Student: The target is a YruB-family glutaredoxin-like protein from Bacillota: MVKVYSMPDCPWCKKAKAYLNTKGIDYIDINVEKDIAGRKELLEISKEQNIPTININGNIIVGFDKDKIDEYLNL

The starting binder is a nanobody: QVQLVESGGGLVQAGGSLRLSCAASGFTRPILFMAWYRQAPGKEREWVAAIVLADGSTKYADSVKGRFTISRDNAKNTVYLQMNSLKPEDTAVYYCYVLSFGPYWGQGTQVTVSA

Predicted structure:
């Protein structure tokens, strides 16, 4: 299960989603600008409220960190 | 122009109380979160509390639960941190943090708790 907490026009969010797409990874995109429940989720899972935030099977990545994405997805 | 204005810091005896304020202005996108961080000398900056302005949902660091309360005044785009039962280990510079389209940090306000 992969979730991305983002805003569509955020440059780093676009880069993170583009990377996942290039690797063929399915993910749920949560638009925190419109989705208040998504904001609550982000508050609950992370002590660093920032975007993008990526949840890979319970492993939380704040920002676009390609090395951590590869690690948690065994790429 | 985005501004975060912090106030309310000071010197207080252990067991005392202080109330911090952070007024946010100049944002053109929704403010998603407001939060407080703190940094003691020689230590890393530490998250303290956060609030989702839209619905008032809050979360606290374990070290401050039951003693600190974050609250909001949406008419003023202002959050408060009520700090009760203060301990010397709460001594730090407290920073206001806002997430909107990106992160924004205040200048910091000193809180000093004497034994």
């Amino acid at each position: 299960m992969v979730k991305v907490y983002s805003m569509p026009d955020c440059p780093w969010c676009k880069k993170a989603k583009a990377y996942l797409n290039t690797k063929g990874i399915d993910y749920i995109d949560i638009n925190v600008e419109k989705d208040i429940a998504g904001r609550k989720e982000l508050l609950e899972i992370s002590k660093e409220q920032n975007i993008p935030t990526i949840n890979i099977n319970g492993n939380i990545i704040v920002g676009f960190d390609k090395d951590k994405i590869d690690e948690y997805l065994n790429l | 122009q985005v501004q975060l204005v912090e106030s309310g810091g000071g010197l207080v005896q252990a067991g005392g109380s202080l109330r911090l304020s952070c007024a946010a202005s100049g944002f053109t996108r929704p403010i998603l979160f407001m939060a407080w961080y703190r940094q003691a000398p020689g230590k890393e900056r530490e998250w303290v509390a956060a609030i989702v302005l839209a619905d008032g949902s809050t979360k606290y660091a374990d070290s401050v639960k039951g003693r600190f309360t974050i609250s909001r005044d949406n008419a003023k785009n202002t959050v408060y941190l009520q700090m009760n039962s203060l301990k010397p280990e709460d001594t730090a510079v407290y920073y206001c943090y806002v997430l909107s389209f990106g992160p924004y940090w205040g200048q910091g306000t000193q809180v000093t708790v004497s034994a």

Where do they meet?

Tutor: The structures and binding changes here all come from computational prediction, not measurement. Numbering runs sequentially along each chain, without an antibody scheme.

The site combines a target helix, carrying I36, R39, K40 and L43, with neighbouring loops. Binder L32 and F33 in CDR1 lie against that helix, as does much of CDR2. Binder R29 forms salt bridges with target D9 and E33, while binder W47 and Y97 hydrogen-bond to target Q49. From CDR3, L99 meets target N50, and F101 covers target M7, D9, C10 and P11.

Student: Before I order F33S with L99S, does the pair hurt binding?

Tutor: Yes, predicted binding suffers badly. Binder F33 sits among target R39, L42, L43 and Q49, and binder L99 rests on target N50. With serines there, the nanobody has no reliable placement. Lost hydrophobic bulk is a plausible cause, though this trial cannot separate the mutations.

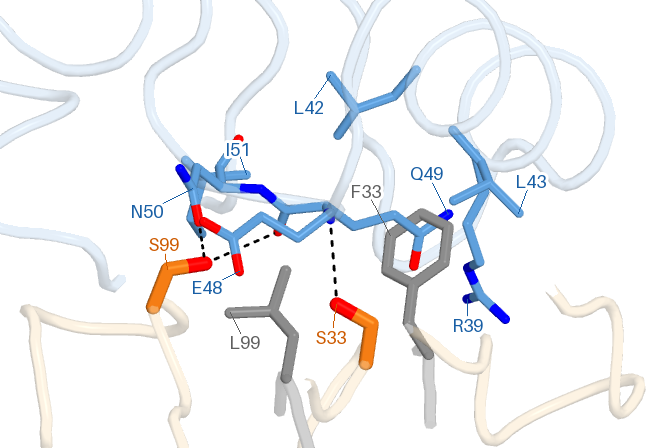
F33S and L99S near target R39, L43, Q49 and N50, with old side chains gray, new ones orange and target residues blue. Only one of the repeated predictions is pictured each time, with dashes for its possible hydrogen bonds; some don't hold up in repeat predictions, and the text doesn't count them.

Student: Would you expect P103A to help the binder engage the target?

Tutor: Yes, it is predicted to help, and the variant becomes the parent sequence. Proline and alanine at this CDR3 position both just graze target N50, and binder F101 loses its contact with target P11. The contacts don't explain the gain.

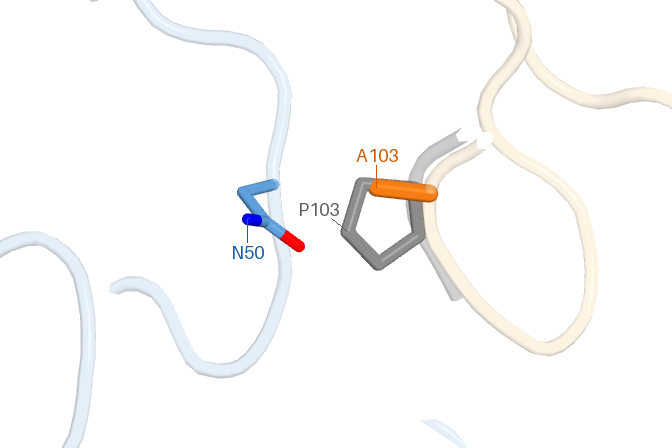
P103A beside target N50.

Student: Would D55E with T58H bind more weakly than the parent sequence, or more strongly?

Tutor: More strongly, by the prediction, so both are kept. In CDR2, D55 touches target I36, whereas the longer E55 also reaches target K40, although binder A54 leaves I36. Binder position 58 only brushes target L43 either way. An acid extending toward a lysine seems favorable, but neither mutation is tested alone.

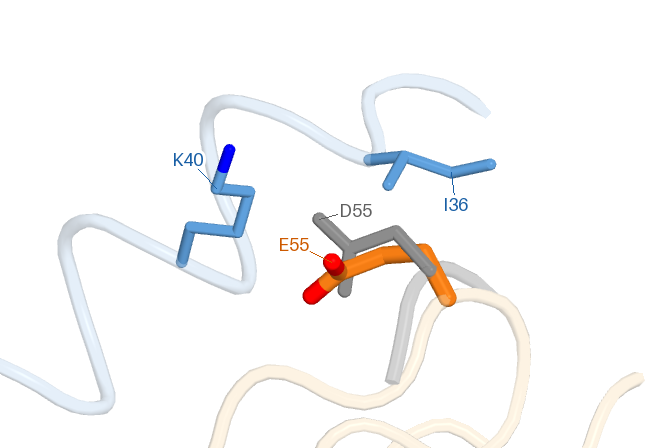
D55E with target I36 and K40.

Student: Is the variant with R29H and V52D a weaker or stronger partner?

Tutor: Much weaker in the model, with no dependable bound arrangement. Histidine is shorter than arginine and mostly neutral, a poor substitute in the salt bridges to target D9 and E33. Aspartate puts a charge where binder V52 nestles against target R39, K40 and L43. Either could be responsible.

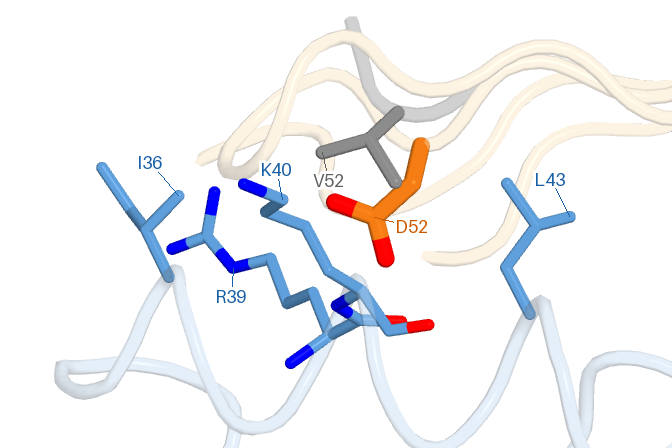
V52D laid onto the parent sequence's pose, near target I36, R39, K40 and L43.

Student: Does V52H on its own hurt binding?

Tutor: Yes, predicted binding falls sharply, and no convincing complex forms. This CDR2 valine fits against target L43, R39 and K40, and even the charged residues there have long hydrocarbon stems. A larger, polar ring probably suits that space poorly.

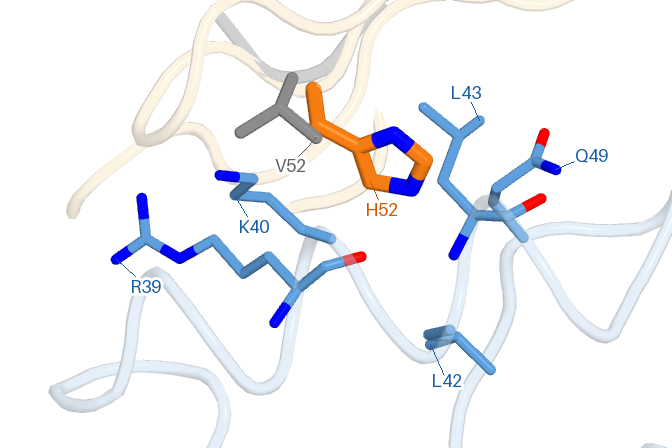
V52H laid onto the parent sequence's pose, near target R39, K40 and L43.

Student: Would you expect E55Q to help engagement?

Tutor: No, it is expected to hinder it greatly. Binder E55 lies along target I36 and K40, but the glutamine variant cannot be placed with confidence. Since glutamine keeps the size and removes the charge, I infer that an acid matters near the target's positive R39 and K40.

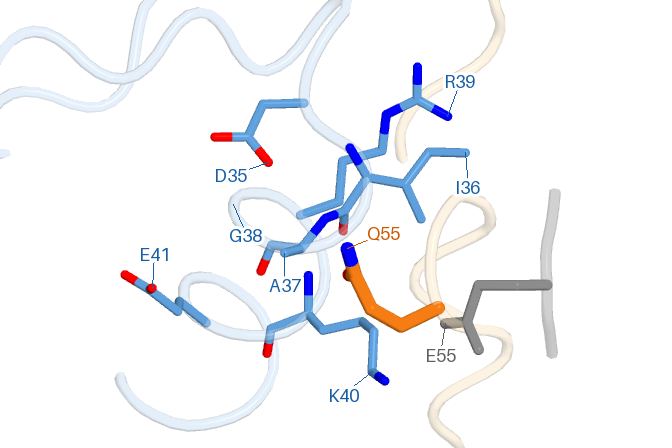
E55Q laid onto the parent sequence's pose, near target I36, R39 and K40.

Student: Would F101W bind more weakly or more strongly than the parent sequence?

Tutor: More weakly, the model suggests. Binder F101 covers target M7, D9 and C10. Tryptophan keeps M7 and D9, hydrogen-bonds to D9, and trades C10 for P11. The bigger ring may sit less well on this loop despite the added bond.

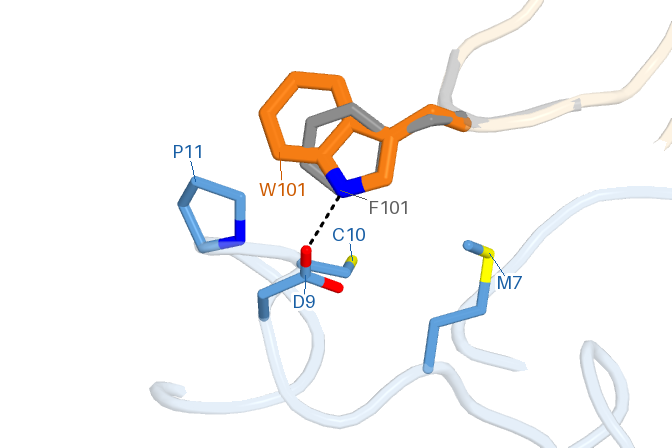
F101W with target M7, D9, C10 and P11.

Student: Do S57D and L99F together make a weaker or stronger partner?

Tutor: A far weaker one, as modelled. Binder D57 adds a salt bridge to target K40, and binder F99 spreads beyond target N50 to M7, Q49 and I51. Binder Y37 also gains a hydrogen bond to the target K47 backbone, and binder E55 a salt bridge to target R39. However, binder P30 loses target E33, and binder F33 loses target L43. Perhaps the new contacts come at the cost of CDR1's fit, though neither mutation can be singled out.

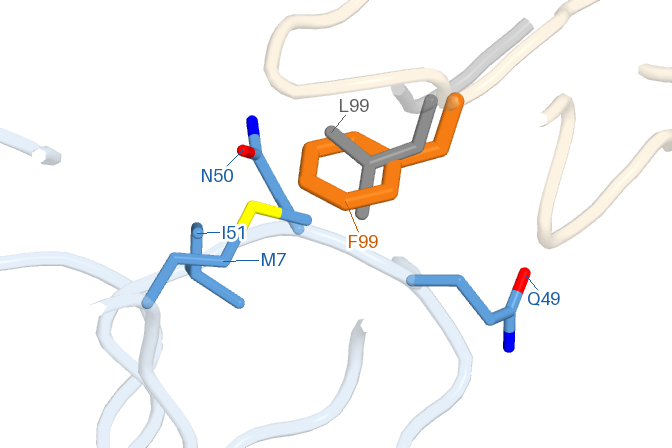
L99F with target M7, Q49, N50 and I51.

Student: Before L53F goes on the order sheet, does it hurt binding?

Tutor: No, it actually improves predicted binding, and it joins the parent sequence. Neither leucine nor phenylalanine at this CDR2 position keeps steady contact with the target, but binder E55 gains a salt bridge with target K40. The effect may be indirect, through the shape of the loop.

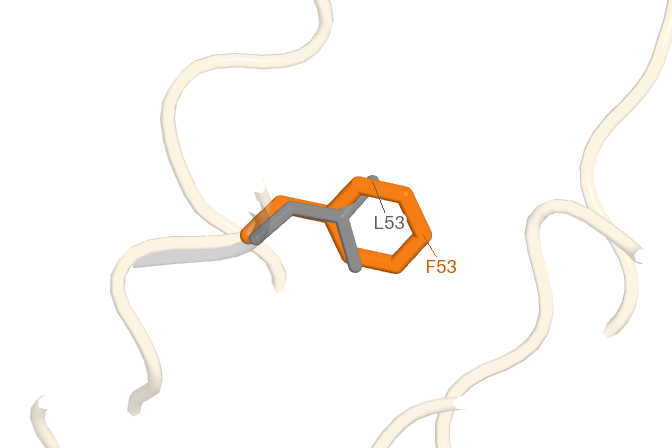
L53F, with no target residue close enough to be drawn.

Student: Would you expect Y97F with F101Y to help engagement?

Tutor: No, the prediction is a large setback. Binder F97 still touches target Q49 but lacks the hydroxyl that bonds to its backbone. Binder Y101 keeps the phenylalanine's contacts and adds a hydrogen bond to the target D9 backbone. The lost bond may matter more, or the new hydroxyl may itself be costly.

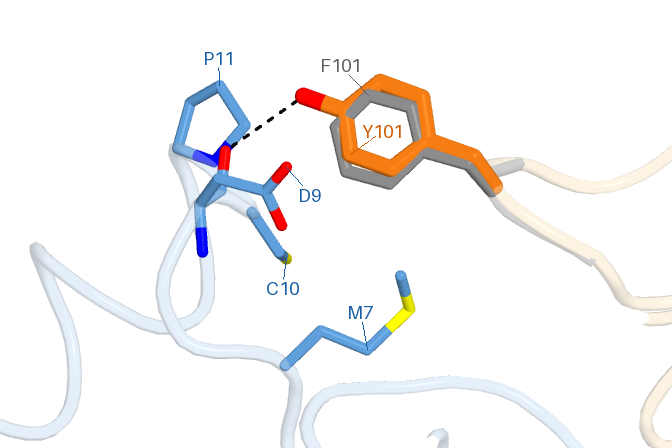
F101Y with target M7, D9, C10 and P11.

Student: Would A50L bind more weakly than the parent sequence, or more strongly?

Tutor: Far more weakly, according to the model. Binder A50 in CDR2 scarcely reaches target L43 and Q49, while leucine presses against both. Meanwhile, binder W47 loses its hydrogen bond to target Q49, binder K59 loses its bond to the target E44 backbone, and binder Y97 no longer nestles against Q49. The extra bulk seems to disturb its neighbours.

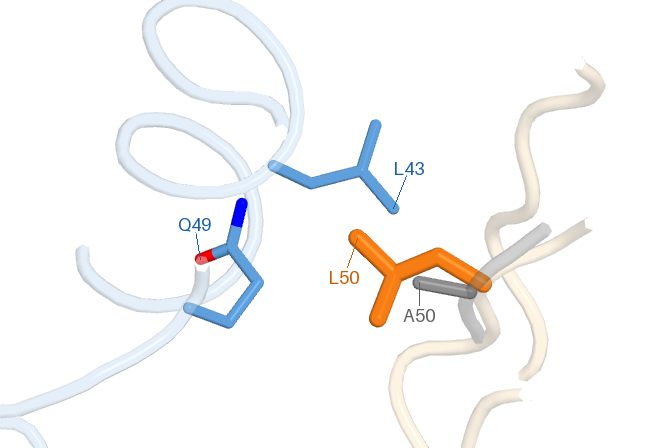
A50L with target L43 and Q49.

Student: Is the variant with R29L and L99Y a weaker or stronger partner?

Tutor: Much weaker by prediction, with no trustworthy pose. Leucine cannot form binder R29's salt bridges to target D9 and E33, and tyrosine brings a bulky ring to the spot beside target N50. Their separate effects remain unknown.

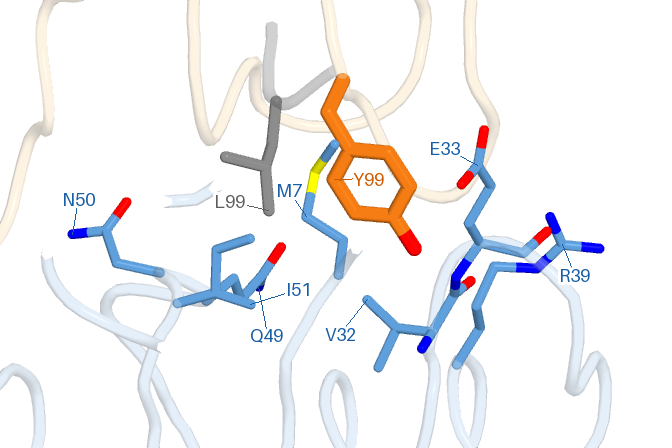
L99Y near target M7, R39, Q49, N50 and I51.

Student: Before I order V52A, does it hurt binding?

Tutor: Yes, computed binding suffers greatly. Alanine gives up valine's contacts with target R39 and K40 and only skims L43. Binder E55 and S57 also lose their hold on target K40, salt bridge included. Valine apparently both fills this space and supports the surrounding loop.

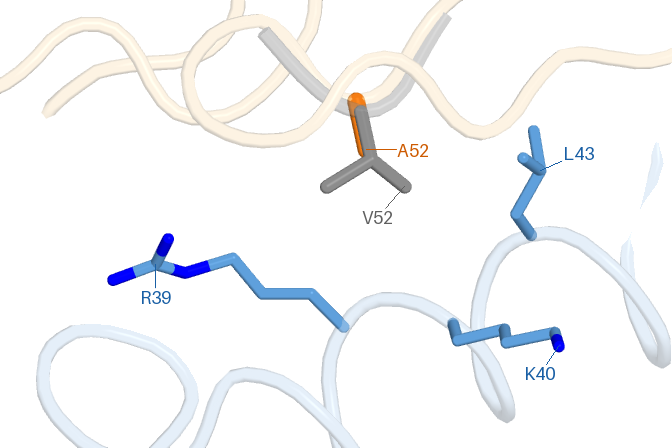
V52A with target R39, K40 and L43.

Student: Would you expect V52Q to help engagement?

Tutor: No, it is predicted to hinder it severely, leaving no well-defined complex. Glutamine is longer and more polar than valine, which probably makes it a poor match for target L43 and the stems of R39 and K40.

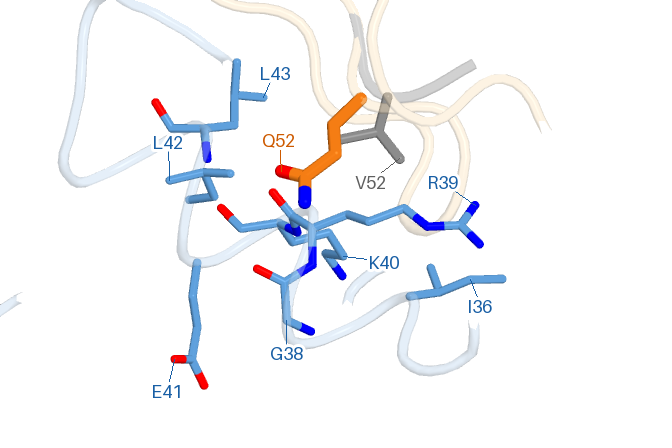
V52Q laid onto the parent sequence's pose, near target R39, K40 and L43.

Student: Would V52I bind more weakly or more strongly than the parent sequence?

Tutor: Much more weakly, in the prediction. Isoleucine retains the contacts with target R39, K40 and L43, yet binder S57 comes away from K40. That small change hardly explains so large a drop. Taken with the other substitutions here, it suggests that size matters as well as hydrophobicity.

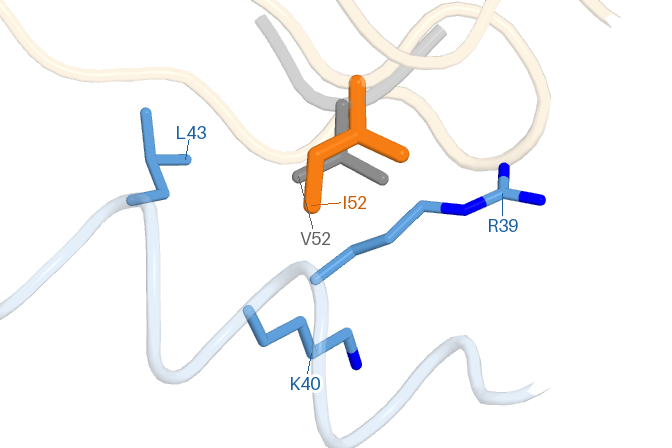
V52I with target R39, K40 and L43.

Student: Is the F101V variant a weaker or stronger partner?

Tutor: Weaker, as computed. Valine keeps target M7 but loses D9 and C10, and a new contact between binder A50 and target Q49 does not compensate. With tryptophan also falling short, phenylalanine seems the best fit of the three for this loop.

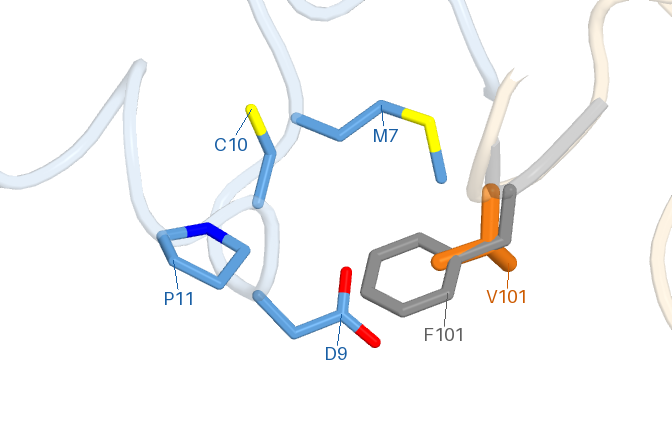
F101V with target M7, D9, C10 and P11.

Student: Before I add L99I to the order, does it hurt binding?

Tutor: Yes, predicted binding suffers. Both isomers touch target N50, and binder Y97 gains a hydrogen bond to it. But binder W47 and Y97 lose their hydrogen bonds to target Q49, and Y97 no longer rests against it. Branching closer to the backbone may unsettle that network.

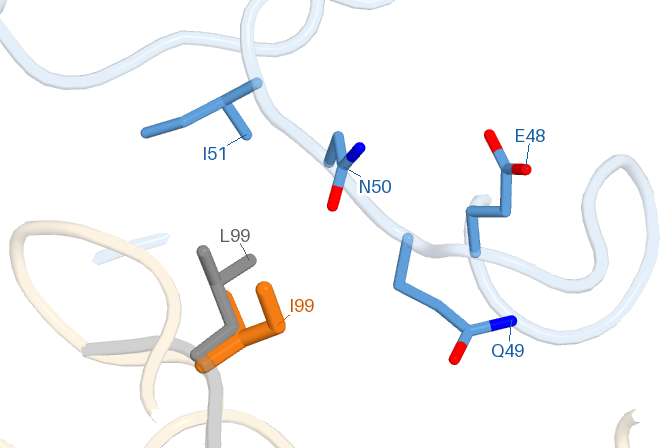
L99I with target E48, Q49, N50 and I51.

Student: Which design comes out best overall?

Tutor: The one carrying L53F, D55E, T58H and P103A. It is predicted to bind far better than the starting design, with a confidently modelled interface: QVQLVESGGGLVQAGGSLRLSCAASGFTRPILFMAWYRQAPGKEREWVAAIVFAEGSHKYADSVKGRFTISRDNAKNTVYLQMNSLKPEDTAVYYCYVLSFGAYWGQGTQVTVSA

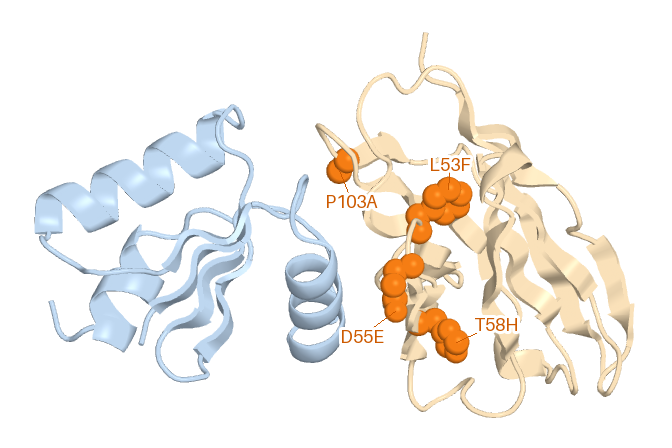
The final complex, with the target pale blue, the binder pale orange and the side chains from L53F, D55E, T58H and P103A as orange spheres.

Student: So what does this target want from a binder?

Tutor: Along the target helix, the predictions favor valine at binder position 52, against R39, K40 and L43, and an acid at binder position 55, where glutamate pairs with target K40. On the target loops, they favor binder F101 over M7, D9 and C10, and binder L99 beside N50. They also favor preserving the hydrogen bonds from binder W47 and Y97 to target Q49, with a small alanine at binder position 50.

The binder's positive R29, aromatic F33 and hydroxyl-bearing Y97 look worth keeping, though each changes only in paired mutations. The predicted gains come from the edge of the interface or just outside it. Avoid resizing binder V52 or making it polar, neutralizing binder E55, or adding bulk that wins new contacts while displacing existing ones.